The target is the bacterial type VI secretion system (T6SS) amidase effector protein 4.

Target sequence: MVTFAQLWKNHPNVMGDAPLLDKAVYENQCAINMSAALIRAGVDMRTYRGTWSWQKDRPKYAIRAEELANWLAAGASRLPAKLTKYNGEEASDAFEKVDHKKGIIFFKDYYGPGMTGDHIDLYNGNRMTEVSSWFRIHAKISWSGVWSNFREAKSIWFWELP

Starting minibinder: NEELKALIKELQELEDQAEAMEKEFLEKHDADEDDAKALFKKLSEPEKKKIKEMLDAIERAKMAIAKAQ

Predicted starting complex, target first:
Amino acid sequence: MVTFAQLWKNHPNVMGDAPLLDKAVYENQCAINMSAALIRAGVDMRTYRGTWSWQKDRPKYAIRAEELANWLAAGASRLPAKLTKYNGEEASDAFEKVDHKKGIIFFKDYYGPGMTGDHIDLYNGNRMTEVSSWFRIHAKISWSGVWSNFREAKSIWFWELP
Amino acid sequence: NEELKALIKELQELEDQAEAMEKEFLEKHDADEDDAKALFKKLSEPEKKKIKEMLDAIERAKMAIAKAQ
């Protein structure tokens, strides 16, 4: 059974890995890192039909966060996960609802031109693997009026893991 | 692309600053990383402003990188 702890310890950001693929080619590393954690933990990704990376002499990784999230949501990973989707106004309160829960988290339409950018990461109940996440997650909880980009997502999906 | 490489370097430097700031505030306020609510109650207004400015800079860098792609 794949656990949250196995995904966490295998995640490139947690392991302190150098970028797995060239950032000048793959600027958004979140899906690459998330799929690396899945593969390292022994999740079978043979049914993944989204976009794979190509870089000479490097392993292939999923490179698009939404495609990876859709594959996870279809249950094809066979992770022992409980999926909850927070859409619209529910997304602004998602961190209060997932507080102290552990799993995979996906943010849709939260950054970039036209707010069409996505993010996928692990969440340990307090922070994600992305460095600034600790501040971003907790600023709304602790202060009136402090802006946090994650709470502006159109939807947030959370796969709770044991 | 030299512009894209410069933006990626700037973002990395900002992320390094964010990690350093987290450690600084936890040590200064004798706080546990797992109880962020307690720490954030102890932060001064200048500390809160510093956090906001750092997060804004990171977001601007991410948006610039996305646009340069």

All structures here were computed, and every binding outcome is a prediction drawn from a modelled interface, not a measurement.

## Step 1: E15Y + F25I

Both changes fell in the binder's helix 1, where E15 lay against the target's V131, near the like charge of its E130, and F25 touched its F135. Predicted affinity was lower, and the starting design remained the parent. The variant could not be placed reliably on the target, so the cause was unclear.

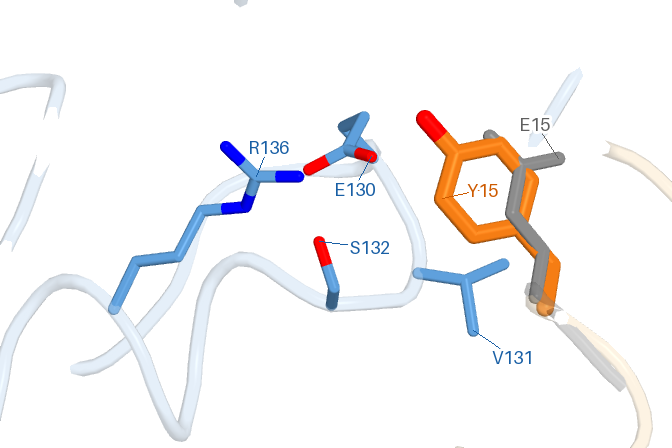
E15Y, with the variant laid onto the parent's pose, shows the old side chain in gray, the new in orange, and target E130, V131, S132 and R136 in blue. Here and below, any dashes link polar atoms that lie close in one sampled model; the text follows the consensus of the predictions, so the two can differ.

## Step 2: F40H + M54V

F40, in binder helix 2, sat among the target's W134, F135, H138, A139, S142 and W143, while M54, in helix 3, touched target F135. The pair was predicted to impair binding and was dropped. No dependable pose emerged, but a polar histidine and a shorter valine would plausibly cover this largely hydrophobic patch less well.

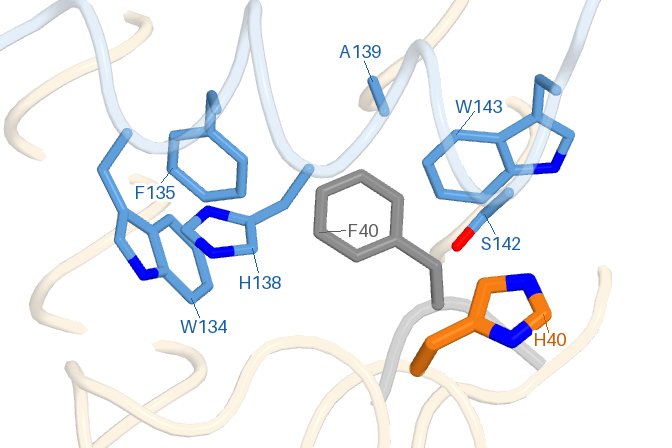
F40H is shown among target W134, F135, H138, A139, S142 and W143.

## Step 3: L4W + H29Y

Early in binder helix 1, L4 touched the target's A24; H29, at the far end, had no lasting contact. The variant ranked higher and became the parent. W4 kept target A24 and also reached E27, whereas Y29 still had no steady partner. The broad indole may have added useful packing, though the two changes were not tested separately.

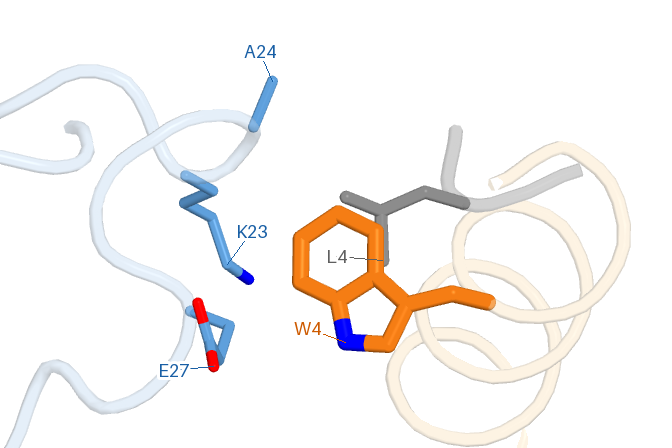
L4W is shown beside target K23, A24 and E27.

## Step 4: W4L + F40E

The binder's W4, lying against target A24 and E27, went back to leucine, and F40, in the aromatic patch around target W134 and F135, became glutamate. The predicted loss was large, and the parent stayed. The new contacts could not be trusted, but putting a carboxylate against nonpolar surface was probably costly, and losing the indole may have added to that.

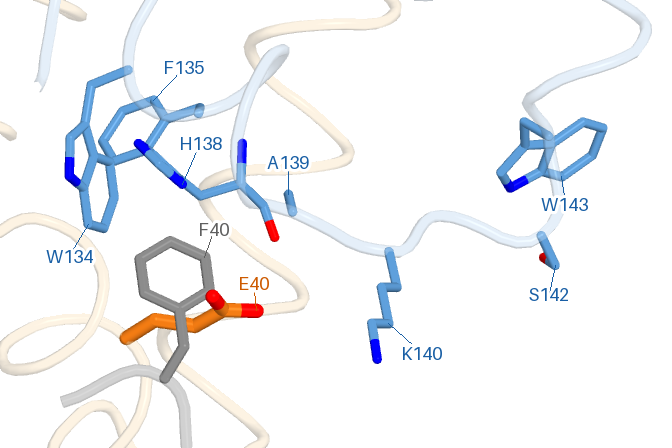
F40E is shown with target residues including W134, F135, H138, K140 and W143.

## Step 5: E19D + I51V

Each change shortened a binder side chain by one carbon. E19 in helix 1 only grazed the target's V131, while I51 in helix 3 rested against its F135 and W143. The result was a far poorer predicted binder and was discarded. Its placement was uncertain; valine may have left a gap beside the rings, or aspartate, a poor helix former, may have unsettled helix 1.

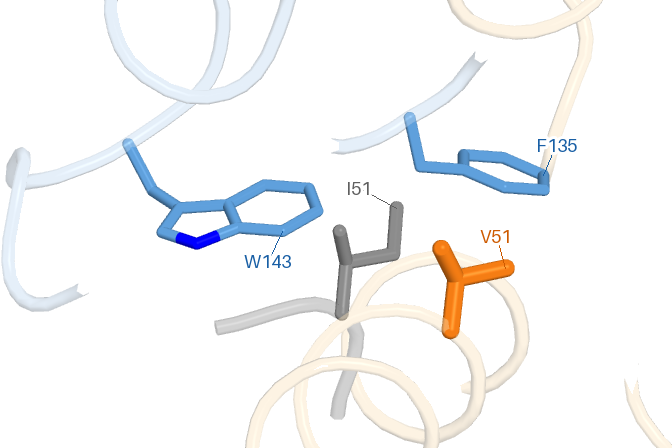
I51V is shown next to target F135 and W143.

## Step 6: E15Q + M63I

The binder's E15 still sat near the target's acidic E130, and M63 in helix 3 touched target M115. Predicted affinity was much lower, so neither change was kept. With no reliable model of the complex, the contacts offered no explanation. As in step 1, removing an apparent charge repulsion was not enough to make the pair favorable.

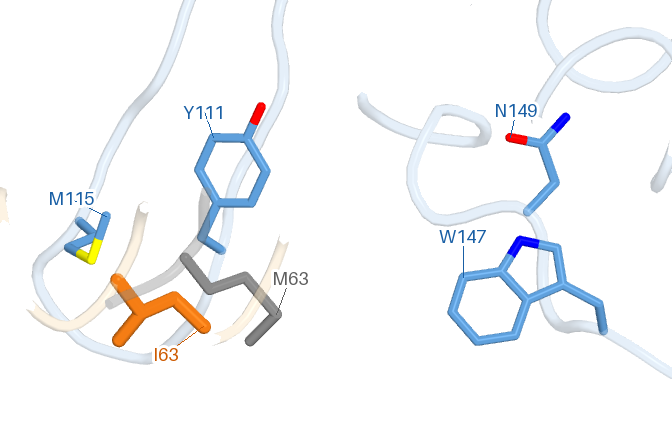
M63I is shown with target Y111, M115, W147 and N149.

## Step 7: E33D + Q69Y

E33, in the loop after binder helix 1, formed a salt bridge with target R127 and backbone hydrogen bonds with N126 and W134. The binder's last residue, Q69, touched target E27. This variant ranked far lower and was set aside. Its pose was unresolved. A shorter aspartate might not sustain the loop's polar network, but the tyrosine could also have been responsible.

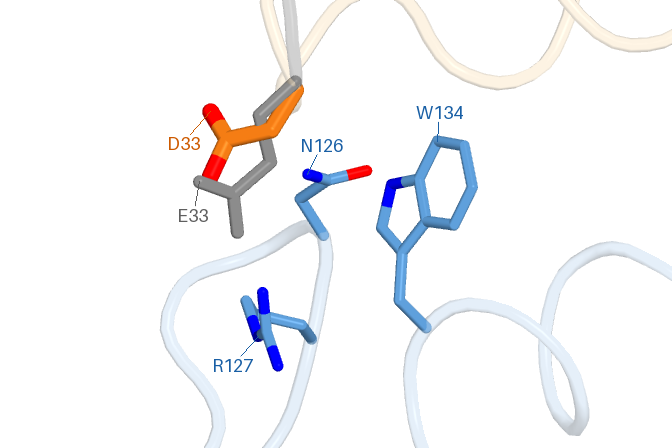
E33D is shown near target N126, R127 and W134.

## Step 8: E22Q + F25L

In binder helix 1, E22 made a salt bridge with the target's R127 and lay against its W134 and F135, while F25 also touched F135. The changes brought a large predicted gain, and this design became the parent.

Q22 gave up the salt bridge, kept both rings and added target V131, and L25 still met F135. Binder E33 gained a hydrogen bond to target N124 and lost its backbone bond to N126, while W4 left target E27. A neutral amide is probably cheaper than a carboxylate to bury beside aromatic rings, although the leucine may have contributed too.

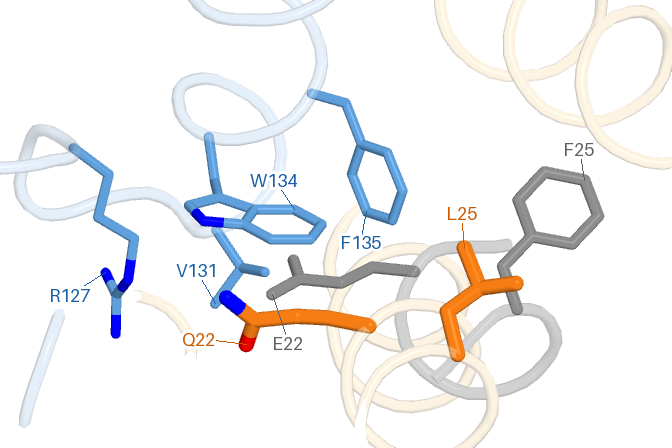
E22Q + F25L is shown against target R127, V131, W134 and F135.

## Step 9: Q22Y + D56T

The binder's Q22 lay across target V131, W134 and F135, and D56 in helix 3 just brushed target W147 and N149. Predicted affinity was lower, and the parent was retained. Y22 kept the same neighbors, and T56 had no steady contact. Binder E15 lost its hydrogen bond to the backbone of target S132, and binder A18 and E33 lost some packing, suggesting that the bulkier ring nudged the surfaces apart.

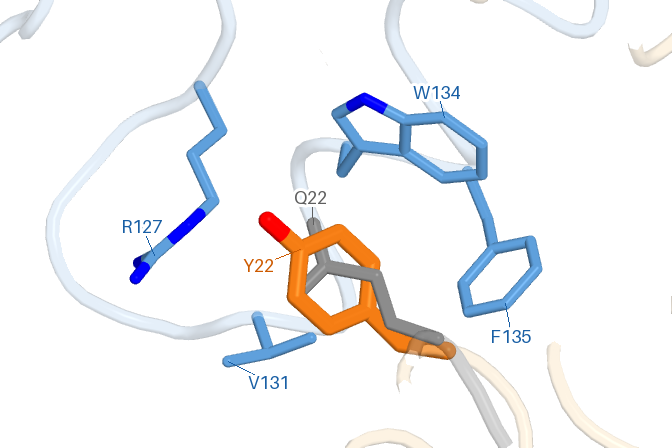
Q22Y is shown with target R127, V131, W134 and F135.

## Step 10: I8Q + K48L

I8 in binder helix 1 touched the target's K23, and K48 in helix 3 leaned on target W143. Predicted binding was essentially unchanged, so the parent stood. Neither new residue held a contact, and binder F40 also slipped off W143. These interactions appeared to be dispensable.

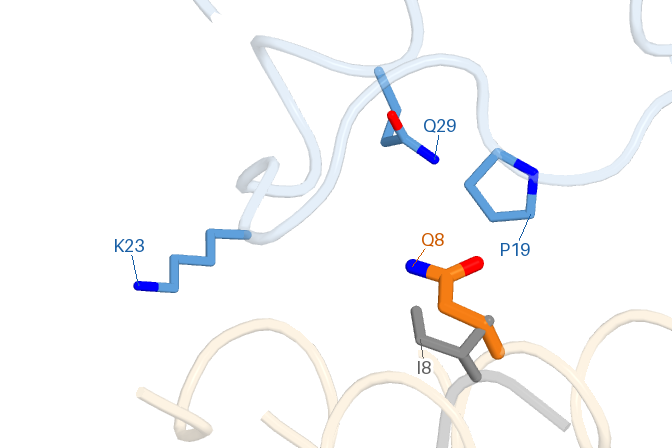
I8Q is shown near target P19, K23 and Q29.

## Step 11: Q22I + L39V

Branched hydrophobic residues replaced the binder's Q22, which touched target V131, W134 and F135, and L39 in helix 2, which touched W134. The variant ranked about level with the parent and was not adopted. I22 kept both target rings and V39 kept W134, while hydrogen bonds were gained at binder E15 and lost at E33. Position 22 thus seemed not to need an amide specifically.

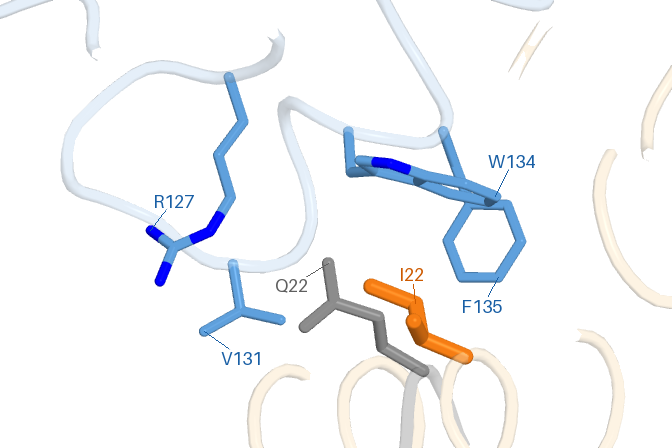
Q22I is shown beside target R127, V131, W134 and F135.

## Step 12: W4L + Q22E

Two binder positions reverted to their starting residues: W4, then against target K23 and A24, and Q22, against target V131, W134 and F135. This was predicted to impair binding greatly, and the parent was kept.

L4 had no lasting contact. E22 recovered the salt bridge to target R127 but left V131, and binder E15 lost its hydrogen bonding to target S132. The result fitted the idea that charge at 22 costs more than the bridge repays, though the lost indole confounded it. L25 and Y29, both still present, were not enough to preserve the predicted gains.

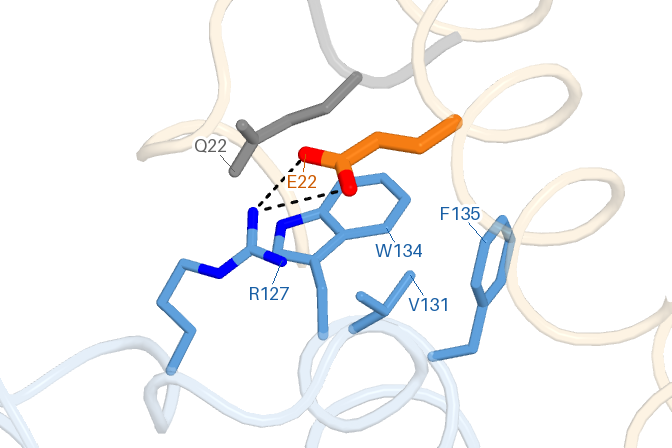
Q22E is shown with target R127, V131, W134 and F135.

## Step 13: Q22W + L55Q

Tryptophan replaced the binder's Q22 beside target V131, W134 and F135, and glutamine replaced L55, which reached from helix 3 to target F135, R136 and W147. A large predicted loss followed, and both changes were dropped. No convincing pose was found. Crowding at 22 and a polar group in the hydrophobic contact at 55 were both plausible causes.

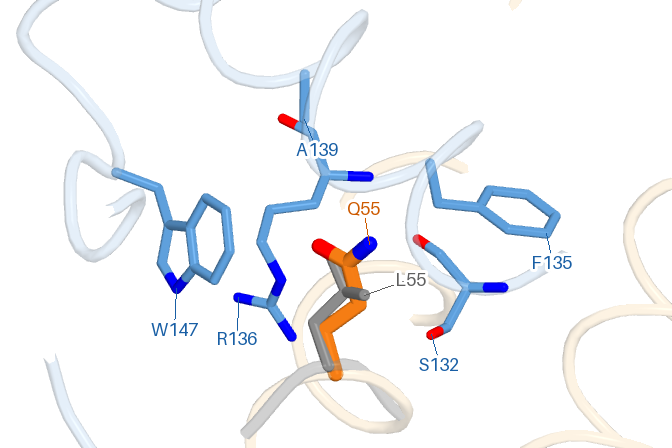
L55Q, with the variant laid onto the parent's pose, is shown among target S132, F135, R136, A139 and W147.

## Step 14: I8D + F40S

The binder's I8 touched target K23, and F40 spanned target W134, F135, H138, A139 and W143. The variant was a poorer predicted binder and went no further. D8 formed a salt bridge with K23, but S40 only skimmed H138, and binder E33 lost its bridge to target R127. The new ion pair apparently could not make up for the vacated hydrophobic surface.

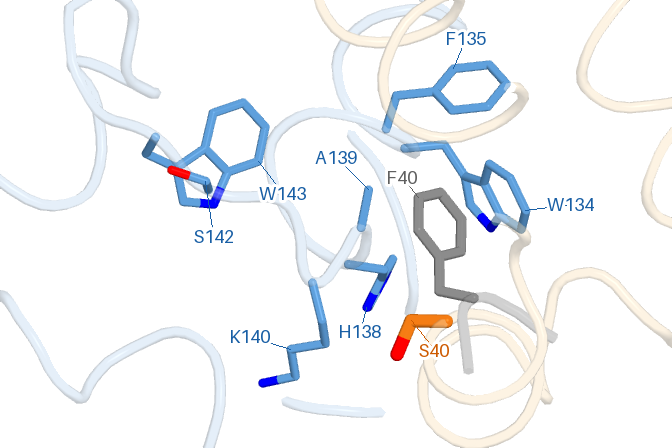
F40S is shown with target residues including W134, F135, H138, A139 and W143.

## Step 15: I8L + K52F

Binder I8, against target K23, became leucine, and K52 in helix 3, against target W147, became phenylalanine. Predicted affinity hardly moved, leaving the parent in place. L8 kept K23, and F52 met target W143 instead. Binder L55 also gained W143 as F40 and K48 lost it, so the packing seemed to have been mostly redistributed.

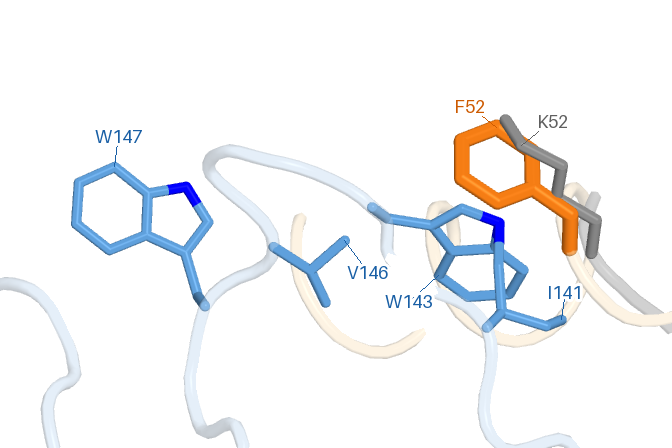
K52F is shown near target I141, W143, V146 and W147.

## Step 16: D34L + L43V

Both positions lay in binder loops, with D34 hydrogen-bonded to target N126 and L43 touching target W143. There was no clear predicted gain or loss, and the parent remained. L34 settled against the target's H100 and N126, while V43 made no steady contact. New packing may have offset what was lost, or neither site mattered much.

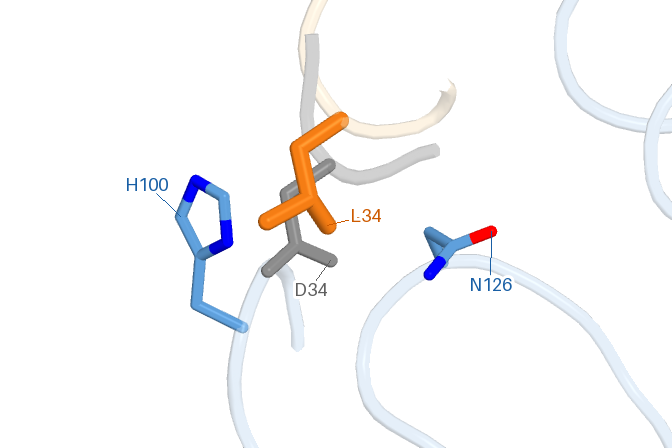
D34L is shown beside target H100 and N126.

## Step 17: L39D + F40Q

Adjacent residues in binder helix 2 turned polar: L39, which touched target W134, and F40, which covered the aromatic patch from W134 to W143. The design ranked far lower and was rejected. D39 had no stable partner. Q40 hydrogen-bonded to the backbone of target H138 and touched A139 and K140, but no longer reached W134, F135 or W143. That bond was probably poor compensation for uncovering the rings.

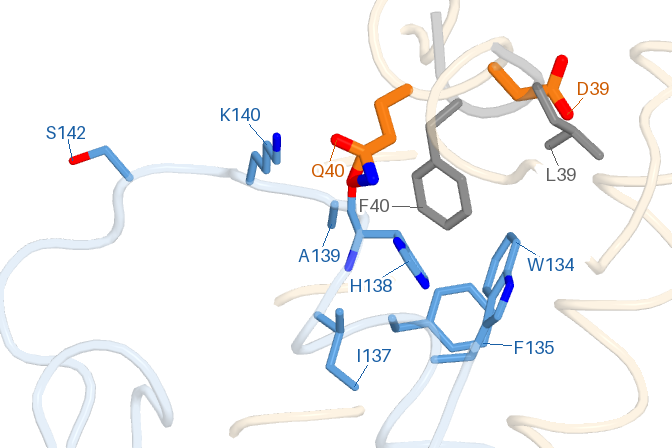
L39D + F40Q is shown with target residues including W134, F135, H138, A139 and K140.

## Step 18: F40L + D56R

Leucine replaced the binder's F40 in the same aromatic patch, and arginine replaced D56, at the fringe of target W147 and N149. Predicted binding was about the same, and the parent was kept. L40 held target H138 and W143, while R56 only grazed target G145. Set beside the polar replacements, this suggested that hydrophobicity at 40 mattered more than an aromatic ring.

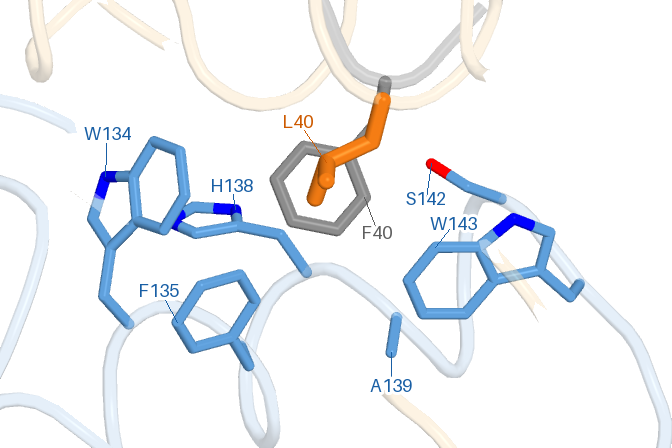
F40L is shown among target W134, F135, H138, A139, S142 and W143.

## The final design and what the target wants

The best predicted binder came from step 8. It carried L4W + E22Q + F25L + H29Y and ranked far higher than the start.

Final sequence: NEEWKALIKELQELEDQAEAMQKELLEKYDADEDDAKALFKKLSEPEKKKIKEMLDAIERAKMAIAKAQ

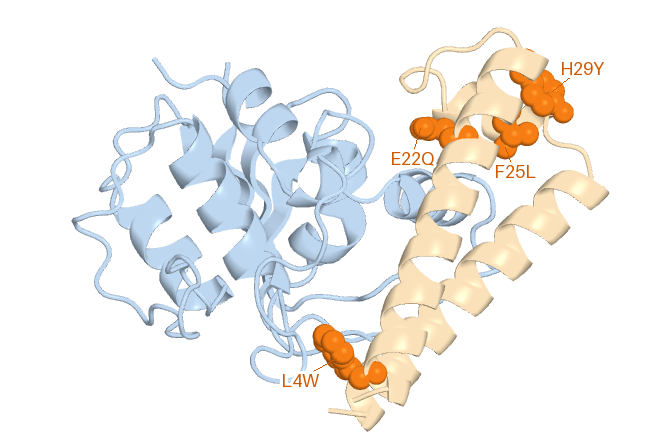
The final complex is shown with the target in pale blue, the binder in pale orange, and side chains that differ from the start as orange spheres.

Because changes came in pairs, preferences at single positions remain inferences. Above all, the predictions favored hydrophobic cover for the target's W134, F135, H138 and W143, supplied by binder M21, L25, L26, L39, F40, I51, M54 and L55. Phenylalanine or leucine suited position 40, and leucine or valine suited 39. At 22 they favored an uncharged, medium-sized side chain, glutamine or isoleucine, even at the price of a salt bridge.

Around that core, the favored design kept binder E33 bonded to target N124, N126 and R127, E15 bonded to target S132, and a broad W4 against target K23 and A24. Binder positions 8, 34, 43, 48, 52 and 56 each accepted a replacement with little predicted effect.

The predictions argued against polar or charged residues at binder positions 39, 40 and 55, a carboxylate or large ring at 22, shorter side chains at 33, 51 and 54, and replacing E15 merely because it sat near a like charge.